# Reading an antibody interface on CopZ

The binder covers a patch of helices and neighbouring loops on the copper chaperone CopZ from Nonomuraea, where small side chains and exposed backbone lie among polar groups. All structures and binding outcomes here are computer predictions, not measurements.

Target sequence: MTLSVAVTGMSCGCSASTIRAQVLPLRGVERVEVDVLGGRVTVSGGPLLEESQVRAAIVEAGYKVAS

Starting antibody Fv: VH: QVQLVESGGGVVQPGRSLRLSCAASGFTFSFGQMHWVRQAPGKGLEWVAVIFMLTGRTYSVDSVKGRFTISRDNSKNTLFLQMNSLRAEDTAVYYCAKRMINEDDNSSYYVWGQGTTVTVSS VL: QSVLTQPPSVSAAPGQKVTISCSGSSSNLEGHDFSWYQQLPGTAPKLLIYDNNKRASGIPDRFSGSKSGTSTTLGITGLQTGDEADYYCGTRDDSPIALVFGGGTKLTVL

Predicted structure:
Amino acid sequence: MTLSVAVTGMSCGCSASTIRAQVLPLRGVERVEVDVLGGRVTVSGGPLLEESQVRAAIVEAGYKVAS
Amino acid sequence: QVQLVESGGGVVQPGRSLRLSCAASGFTFSFGQMHWVRQAPGKGLEWVAVIFMLTGRTYSVDSVKGRFTISRDNSKNTLFLQMNSLRAEDTAVYYCAKRMINEDDNSSYYVWGQGTTVTVSS
Amino acid sequence: QSVLTQPPSVSAAPGQKVTISCSGSSSNLEGHDFSWYQQLPGTAPKLLIYDNNKRASGIPDRFSGSKSGTSTTLGITGLQTGDEADYYCGTRDDSPIALVFGGGTKLTVL
Repeated sequence: MTLSVAVTGMSCGCSASTIRAQVLPLRGVERVEVDVLGGRVTVSGGPLLEESQVRAAIVEAGYKVAS
Repeated sequence: QVQLVESGGGVVQPGRSLRLSCAASGFTFSFGQMHWVRQAPGKGLEWVAVIFMLTGRTYSVDSVKGRFTISRDNSKNTLFLQMNSLRAEDTAVYYCAKRMINEDDNSSYYVWGQGTTVTVSS
Repeated sequence: QSVLTQPPSVSAAPGQKVTISCSGSSSNLEGHDFSWYQQLPGTAPKLLIYDNNKRASGIPDRFSGSKSGTSTTLGITGLQTGDEADYYCGTRDDSPIALVFGGGTKLTVL
């Protein structure tokens, strides 16, 4: 299962590290890919993966999430 | 509305410990970022630590690593700062702060408490 | 490792206007939102401006903020003696994870 989230407020590779640190521990998450310049976070994982939790973790990390 | 009330400050000798508390209300405590920020007498603001409430991950400024621990108790809506091995340079007013999200435009801002004073002197 | 640099002091007469600059040292701040705080003696910092240019609730429109790249500016018009305070800019940093504040600017109203 793969979901893609549009994200603003990322400015460097350190933004990617922060987002990975907050998203990887979530249930069902196996991979997190962050495209800083493209403003996109791609998350893949198993059946427990919940888009709402991924969005919440990105917002908690300090970034804005769009649809 | 949103309230943050710090407590636990006092006068202590170097090498001793203190635990600061920040009682929180008016927002979902289990989500977002909470911070400690300090201000030494006559000096500027210095960030101390953050906790990310969803994951429990924490980060702190290098000068306090190994000595200070930020934590929380979700059942009591309370943020903590455990300060061990206190030094004179830790003398400051300590503020807790909460990152708030404005739902209208997804902008963020910080709400601050009034602070609690820690004095480390011999 | 980001640094925010403010002038240590500024002054102007009542009724005048003043700007306070805040210059970021790192290009990694380019996408970040800046805030401004007022601190009266013996009090906690009070939010004036957030998200670069938005006034906090209850802040009069003679306070304004702007951003250019990694720098931000607080503008104050119609200066009053009660505006005499320390002013701090702030933003988040991701390398390392932290809140970053400028060193503060003391505004004197003469």

Binder residues are marked HC (heavy chain) or LC (light chain), and unmarked residues belong to CopZ. Numbering is sequential along each chain. Each mutant is compared with the parent, the best design so far.

## 1. HC Asn106Gln

What does a longer amide do in CDR-H3?

Prediction: Predicted affinity rises sharply, and this mutant becomes the parent. Glutamine keeps asparagine's packing against Lys64 and adds a hydrogen bond to the Val65 backbone, probably because its extra methylene supplies the reach. HC Arg99 also gains a bond to the Glu60 backbone.

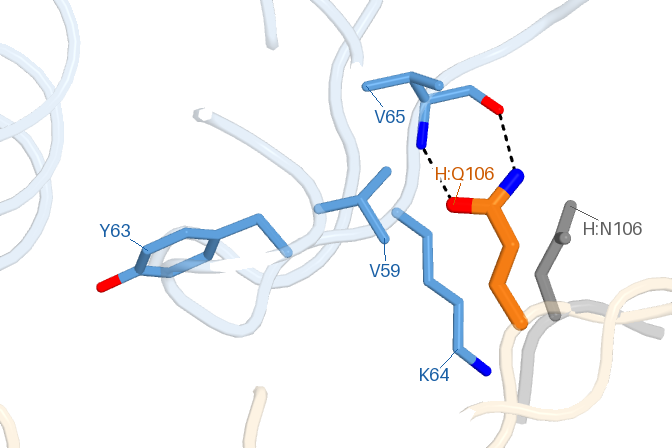
HC Asn106Gln beside Lys64 and Val65, with the old side chain gray, the new one orange and target residues blue. In every panel, a dashed line is a polar contact in that particular model; some don't hold up in repeat predictions, and the text doesn't count them.

## 2. HC Gln33Arg

How does a positive charge fare near Glu60?

Prediction: Modelled affinity falls steeply. Arginine keeps glutamine's hydrogen bond to the Glu60 backbone and also reaches the Ala61 backbone. However, HC Phe52 loses Ala61, HC Arg57 loses its Gln22 packing, and HC Arg99 loses its Glu60 bond. The larger residue may crowd its neighbours.

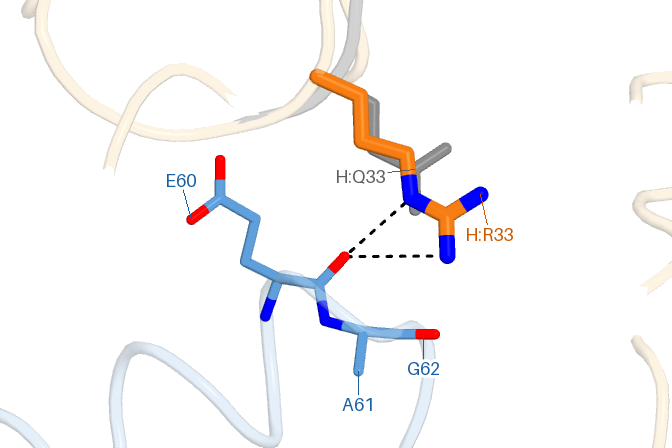
HC Gln33Arg with Glu60, Ala61 and Gly62.

## 3. LC Asp94Met

What happens when a CDR-L3 acid turns hydrophobic?

Prediction: Expected affinity is about the same, so the parent stays. Aspartate touches Cys14 and hydrogen-bonds to Ser15 and Tyr63, whereas methionine rests against Thr18 and Tyr63. The new packing may offset the lost polar contacts.

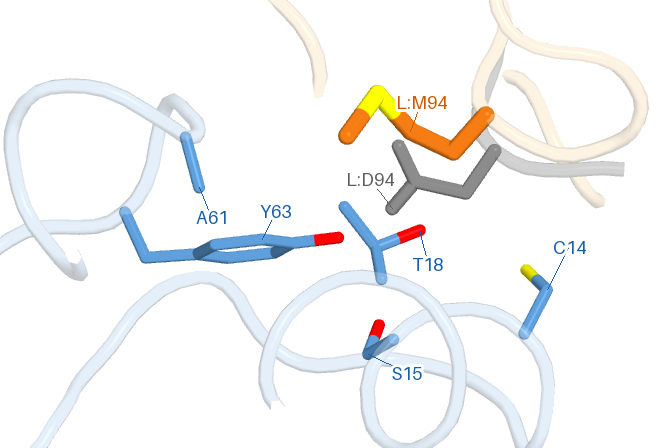
LC Asp94Met among Cys14, Ser15, Thr18 and Tyr63.

## 4. HC Phe31Val

Does the size of this CDR-H1 hydrophobe matter?

Prediction: The substitution is predicted to be very harmful. Phenylalanine lies against Ala56 and Glu60, while valine makes no lasting contact. The HC Gly32 bond to Glu60 and HC Leu54 packing on Ala56 also vanish, suggesting that the ring helps seat the surrounding loops.

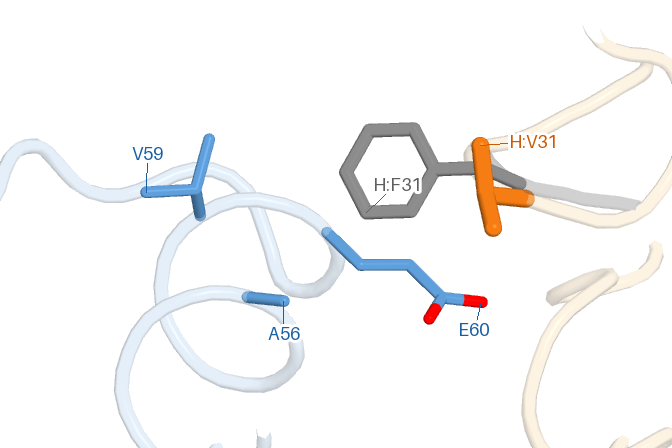
HC Phe31Val near Ala56, Val59 and Glu60.

## 5. HC Gly32Ile

What follows from adding a branched side chain here?

Prediction: Computed affinity falls a long way. Glycine bonds to Glu60 through its backbone. The mutant cannot be placed reliably on CopZ, so its contacts are unknown, but isoleucine plausibly lacks room or distorts the loop.

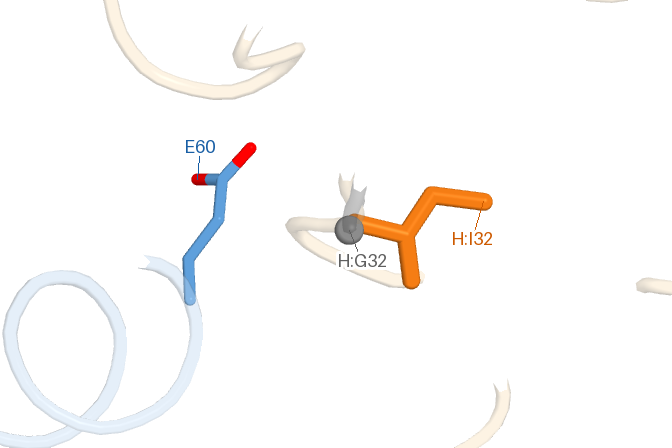
HC Gly32Ile with Glu60.

## 6. LC Asn28Tyr

How does an aromatic ring fare in CDR-L1?

Prediction: Predicted affinity holds level, and the parent is retained. Tyrosine preserves this position's backbone hydrogen bond to Ser11 and adds packing against Ser11 and Cys12. Extra contact with this loop brings no evident benefit.

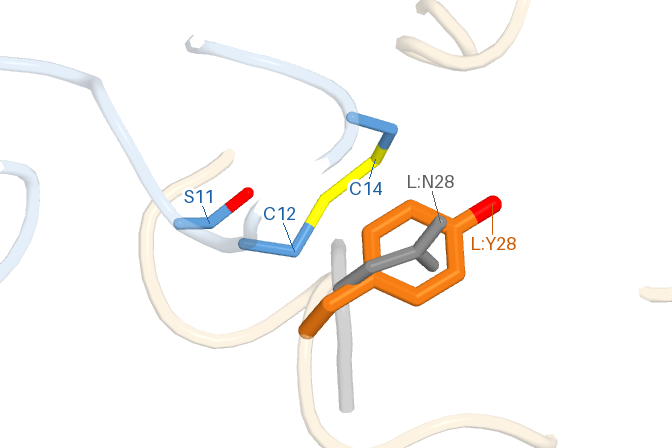
LC Asn28Tyr beside Ser11, Cys12 and Cys14.

## 7. LC Pro96Asn

What if a CDR-L3 proline gives way to an amide?

Prediction: The change is predicted to be helpful and is carried forward. Proline has no stable target contact. Asparagine nestles against Ala61, Gly62 and Tyr63 and hydrogen-bonds to the Gly62 backbone, while the LC Ser95 backbone gains a bond to Thr18. These gains appear to outweigh packing lost by LC Arg92 and LC Asp94.

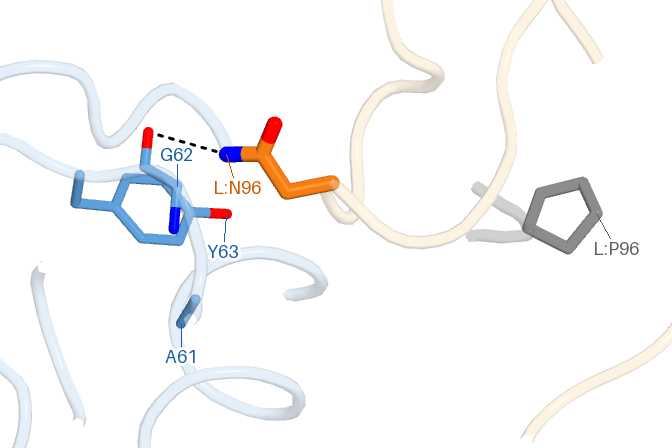
LC Pro96Asn with Ala61, Gly62 and Tyr63, the old binder overlaid on the new pose.

## 8. HC Leu54Asn

What does polarity do at a similar size in CDR-H2?

Prediction: There is a large fall in predicted affinity. Leucine covers Ala56, Ala57 and Glu60, and its backbone bonds to Glu60. Asparagine merely grazes Gln22, and HC Phe31, HC Gly32 and HC Phe52 lose contacts too. An amide is probably a poor partner for these alanine methyl groups.

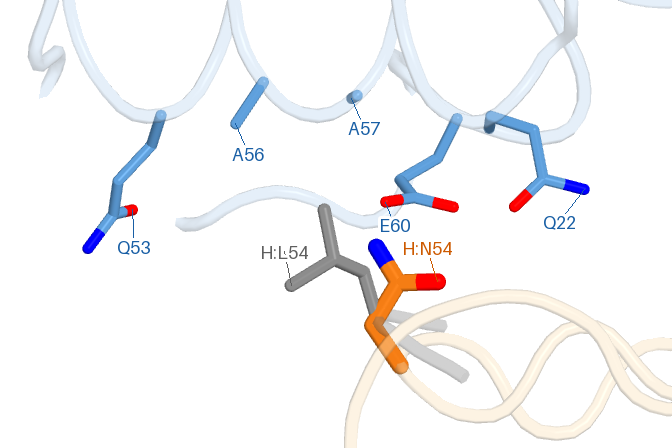
HC Leu54Asn with Gln22, Ala56, Ala57 and Glu60.

## 9. HC Ser107Gly

What comes of removing a small CDR-H3 side chain?

Prediction: Modelled affinity falls sharply. Either residue only brushes Lys64, so direct contacts do not explain the result. HC Ile101 loses its packing on Val59, perhaps because glycine loosens the loop.

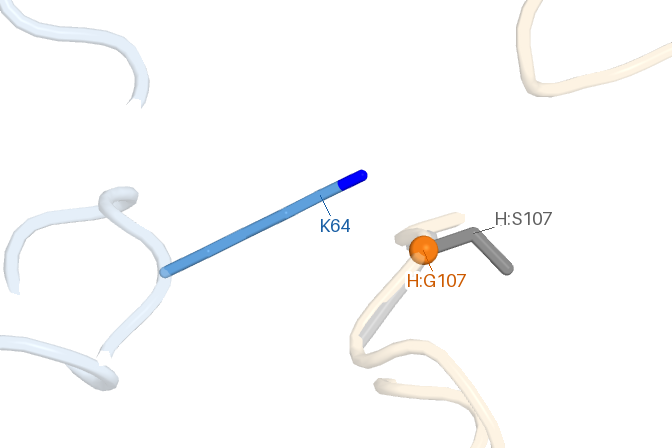
HC Ser107Gly near Lys64.

## 10. HC Phe52Leu

How does an aliphatic side chain compare with this ring?

Prediction: Leucine is predicted to be harmful. It keeps phenylalanine's contacts with Gln22 and Glu60 but misses Ala61. Although HC Tyr59 gains a bond to Gln22, the broader ring seems better at spanning the helices.

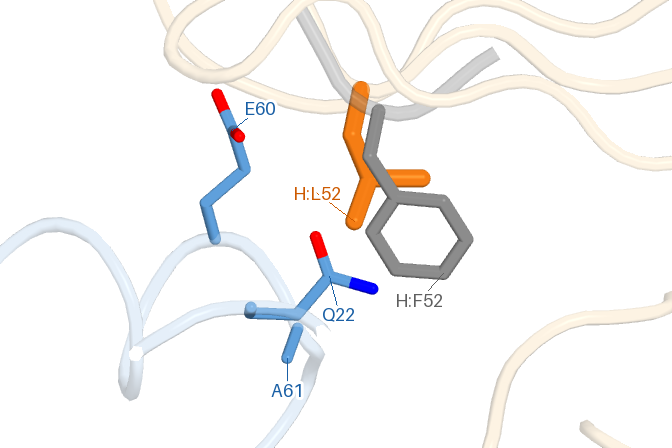
HC Phe52Leu with Gln22, Glu60 and Ala61.

## 11. HC Arg57Asn

What does a shorter, neutral residue do near Gln22?

Prediction: Expected affinity rises, making this mutant the parent. Asparagine gives up arginine's packing on Ala21 but retains the bond to its backbone and the packing on Gln22. It also hydrogen-bonds to Gln22, as HC Tyr59 now does. A compact amide, able to donate and accept hydrogen bonds, likely suits that glutamine.

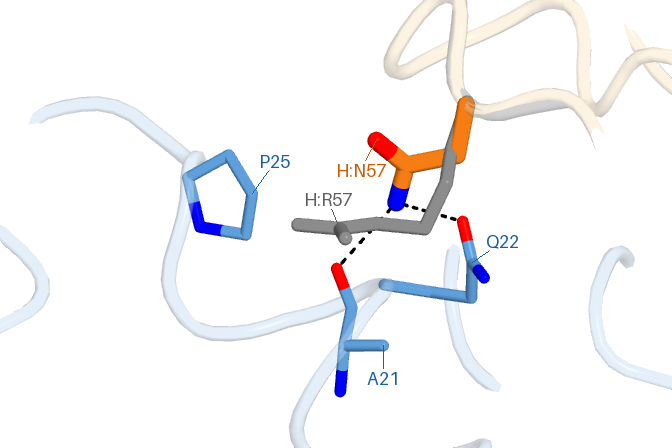
HC Arg57Asn beside Ala21, Gln22 and Pro25.

## 12. LC Ser95Thr

Does an extra methyl group matter in CDR-L3?

Prediction: It is predicted to be harmless, but is not adopted. Threonine loses serine's contact with Cys14 and keeps the bond to Thr18, which comes from the binder's backbone and may be the more important interaction.

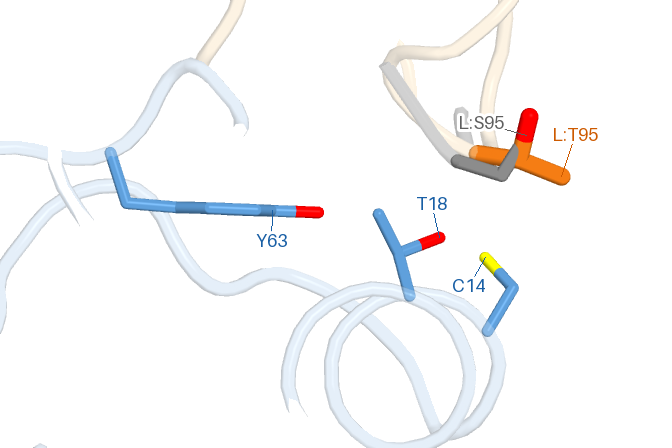
LC Ser95Thr with Cys14, Thr18 and Tyr63.

## 13. HC Met53Gly

What happens when a long CDR-H2 side chain is removed?

Prediction: Computed affinity hardly moves, and the parent stands. Methionine engages Glu60 through a backbone hydrogen bond, which glycine also makes. The side chain apparently contributes little.

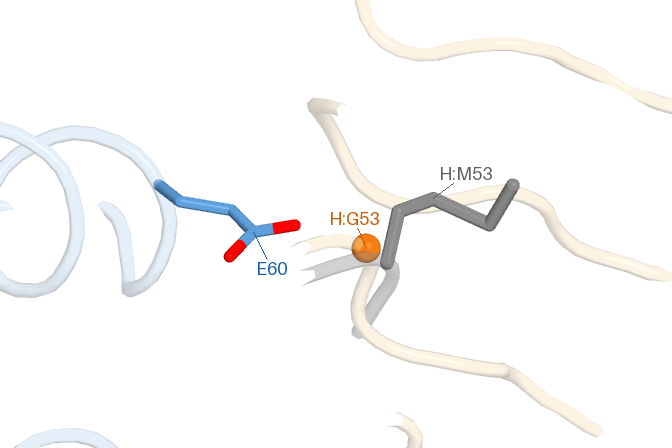
HC Met53Gly beside Glu60.

## 14. LC Gly31Asn

What does an amide do in place of this CDR-L1 glycine?

Prediction: Predicted affinity is essentially unchanged, so glycine stays. It has no persistent target contact, whereas asparagine leans on Ser11. As with LC Asn28Tyr, packing here seems to count for little.

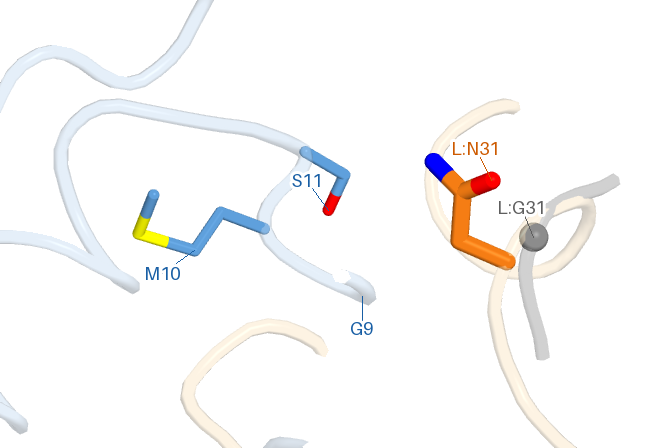
LC Gly31Asn near Gly9, Met10 and Ser11.

## 15. HC Arg99His

How does histidine compare with arginine in CDR-H3?

Prediction: The substitution is predicted to be harmless, and the parent remains. Arginine bonds to the Val59 and Glu60 backbones and lies against Gly62, while histidine only skims Glu60 and Gly62. HC Phe31 gains packing on Val59, but the contacts do not fully explain this tolerance.

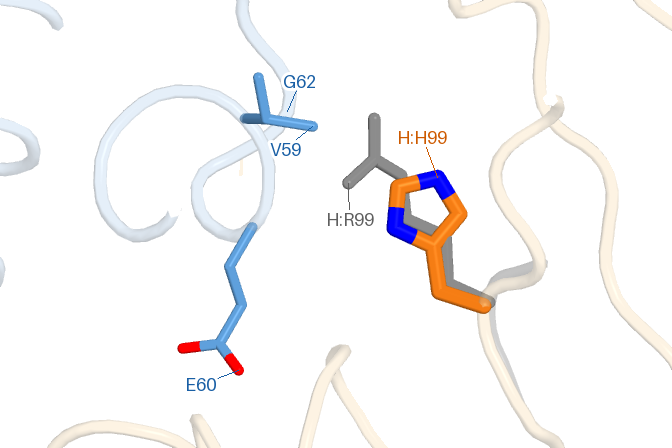
HC Arg99His with Val59, Glu60 and Gly62.

## The resulting design

The best design carries HC Asn106Gln, LC Pro96Asn and HC Arg57Asn. Its predicted affinity is far above that of the start, and its interface is modelled with confidence.

Final sequence: VH: QVQLVESGGGVVQPGRSLRLSCAASGFTFSFGQMHWVRQAPGKGLEWVAVIFMLTGNTYSVDSVKGRFTISRDNSKNTLFLQMNSLRAEDTAVYYCAKRMINEDDQSSYYVWGQGTTVTVSS VL: QSVLTQPPSVSAAPGQKVTISCSGSSSNLEGHDFSWYQQLPGTAPKLLIYDNNKRASGIPDRFSGSKSGTSTTLGITGLQTGDEADYYCGTRDDSNIALVFGGGTKLTVL

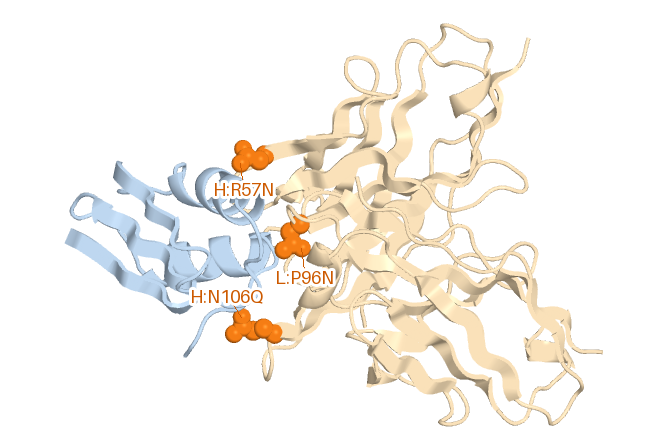
The whole final complex, with CopZ pale blue, the binder pale orange and side chains that differ from the start as orange spheres.

## What CopZ wants from a binder

The predictions favor an interface centred on Glu60, held by backbone hydrogen bonds from HC Gly32, HC Met53 and HC Leu54. Around it they prefer aromatic rings at HC 31 and HC 52, glycine at HC 32, and a hydrophobic leucine at HC 54 over Ala56 and Ala57.

Farther out, they favor neutral amides of suitable reach: HC Gln106 for the Val65 backbone, LC Asn96 for the Gly62 backbone and Tyr63, and HC Asn57 for the Ala21 backbone and Gln22. Added packing near Ser11 offers little, and HC 53, HC 99, LC 94 and LC 95 tolerate the substitutions tried.

To preserve predicted affinity, avoid shrinking the rings, adding bulk at HC 32, or placing arginine at HC 33, a polar residue at HC 54 or glycine at HC 107.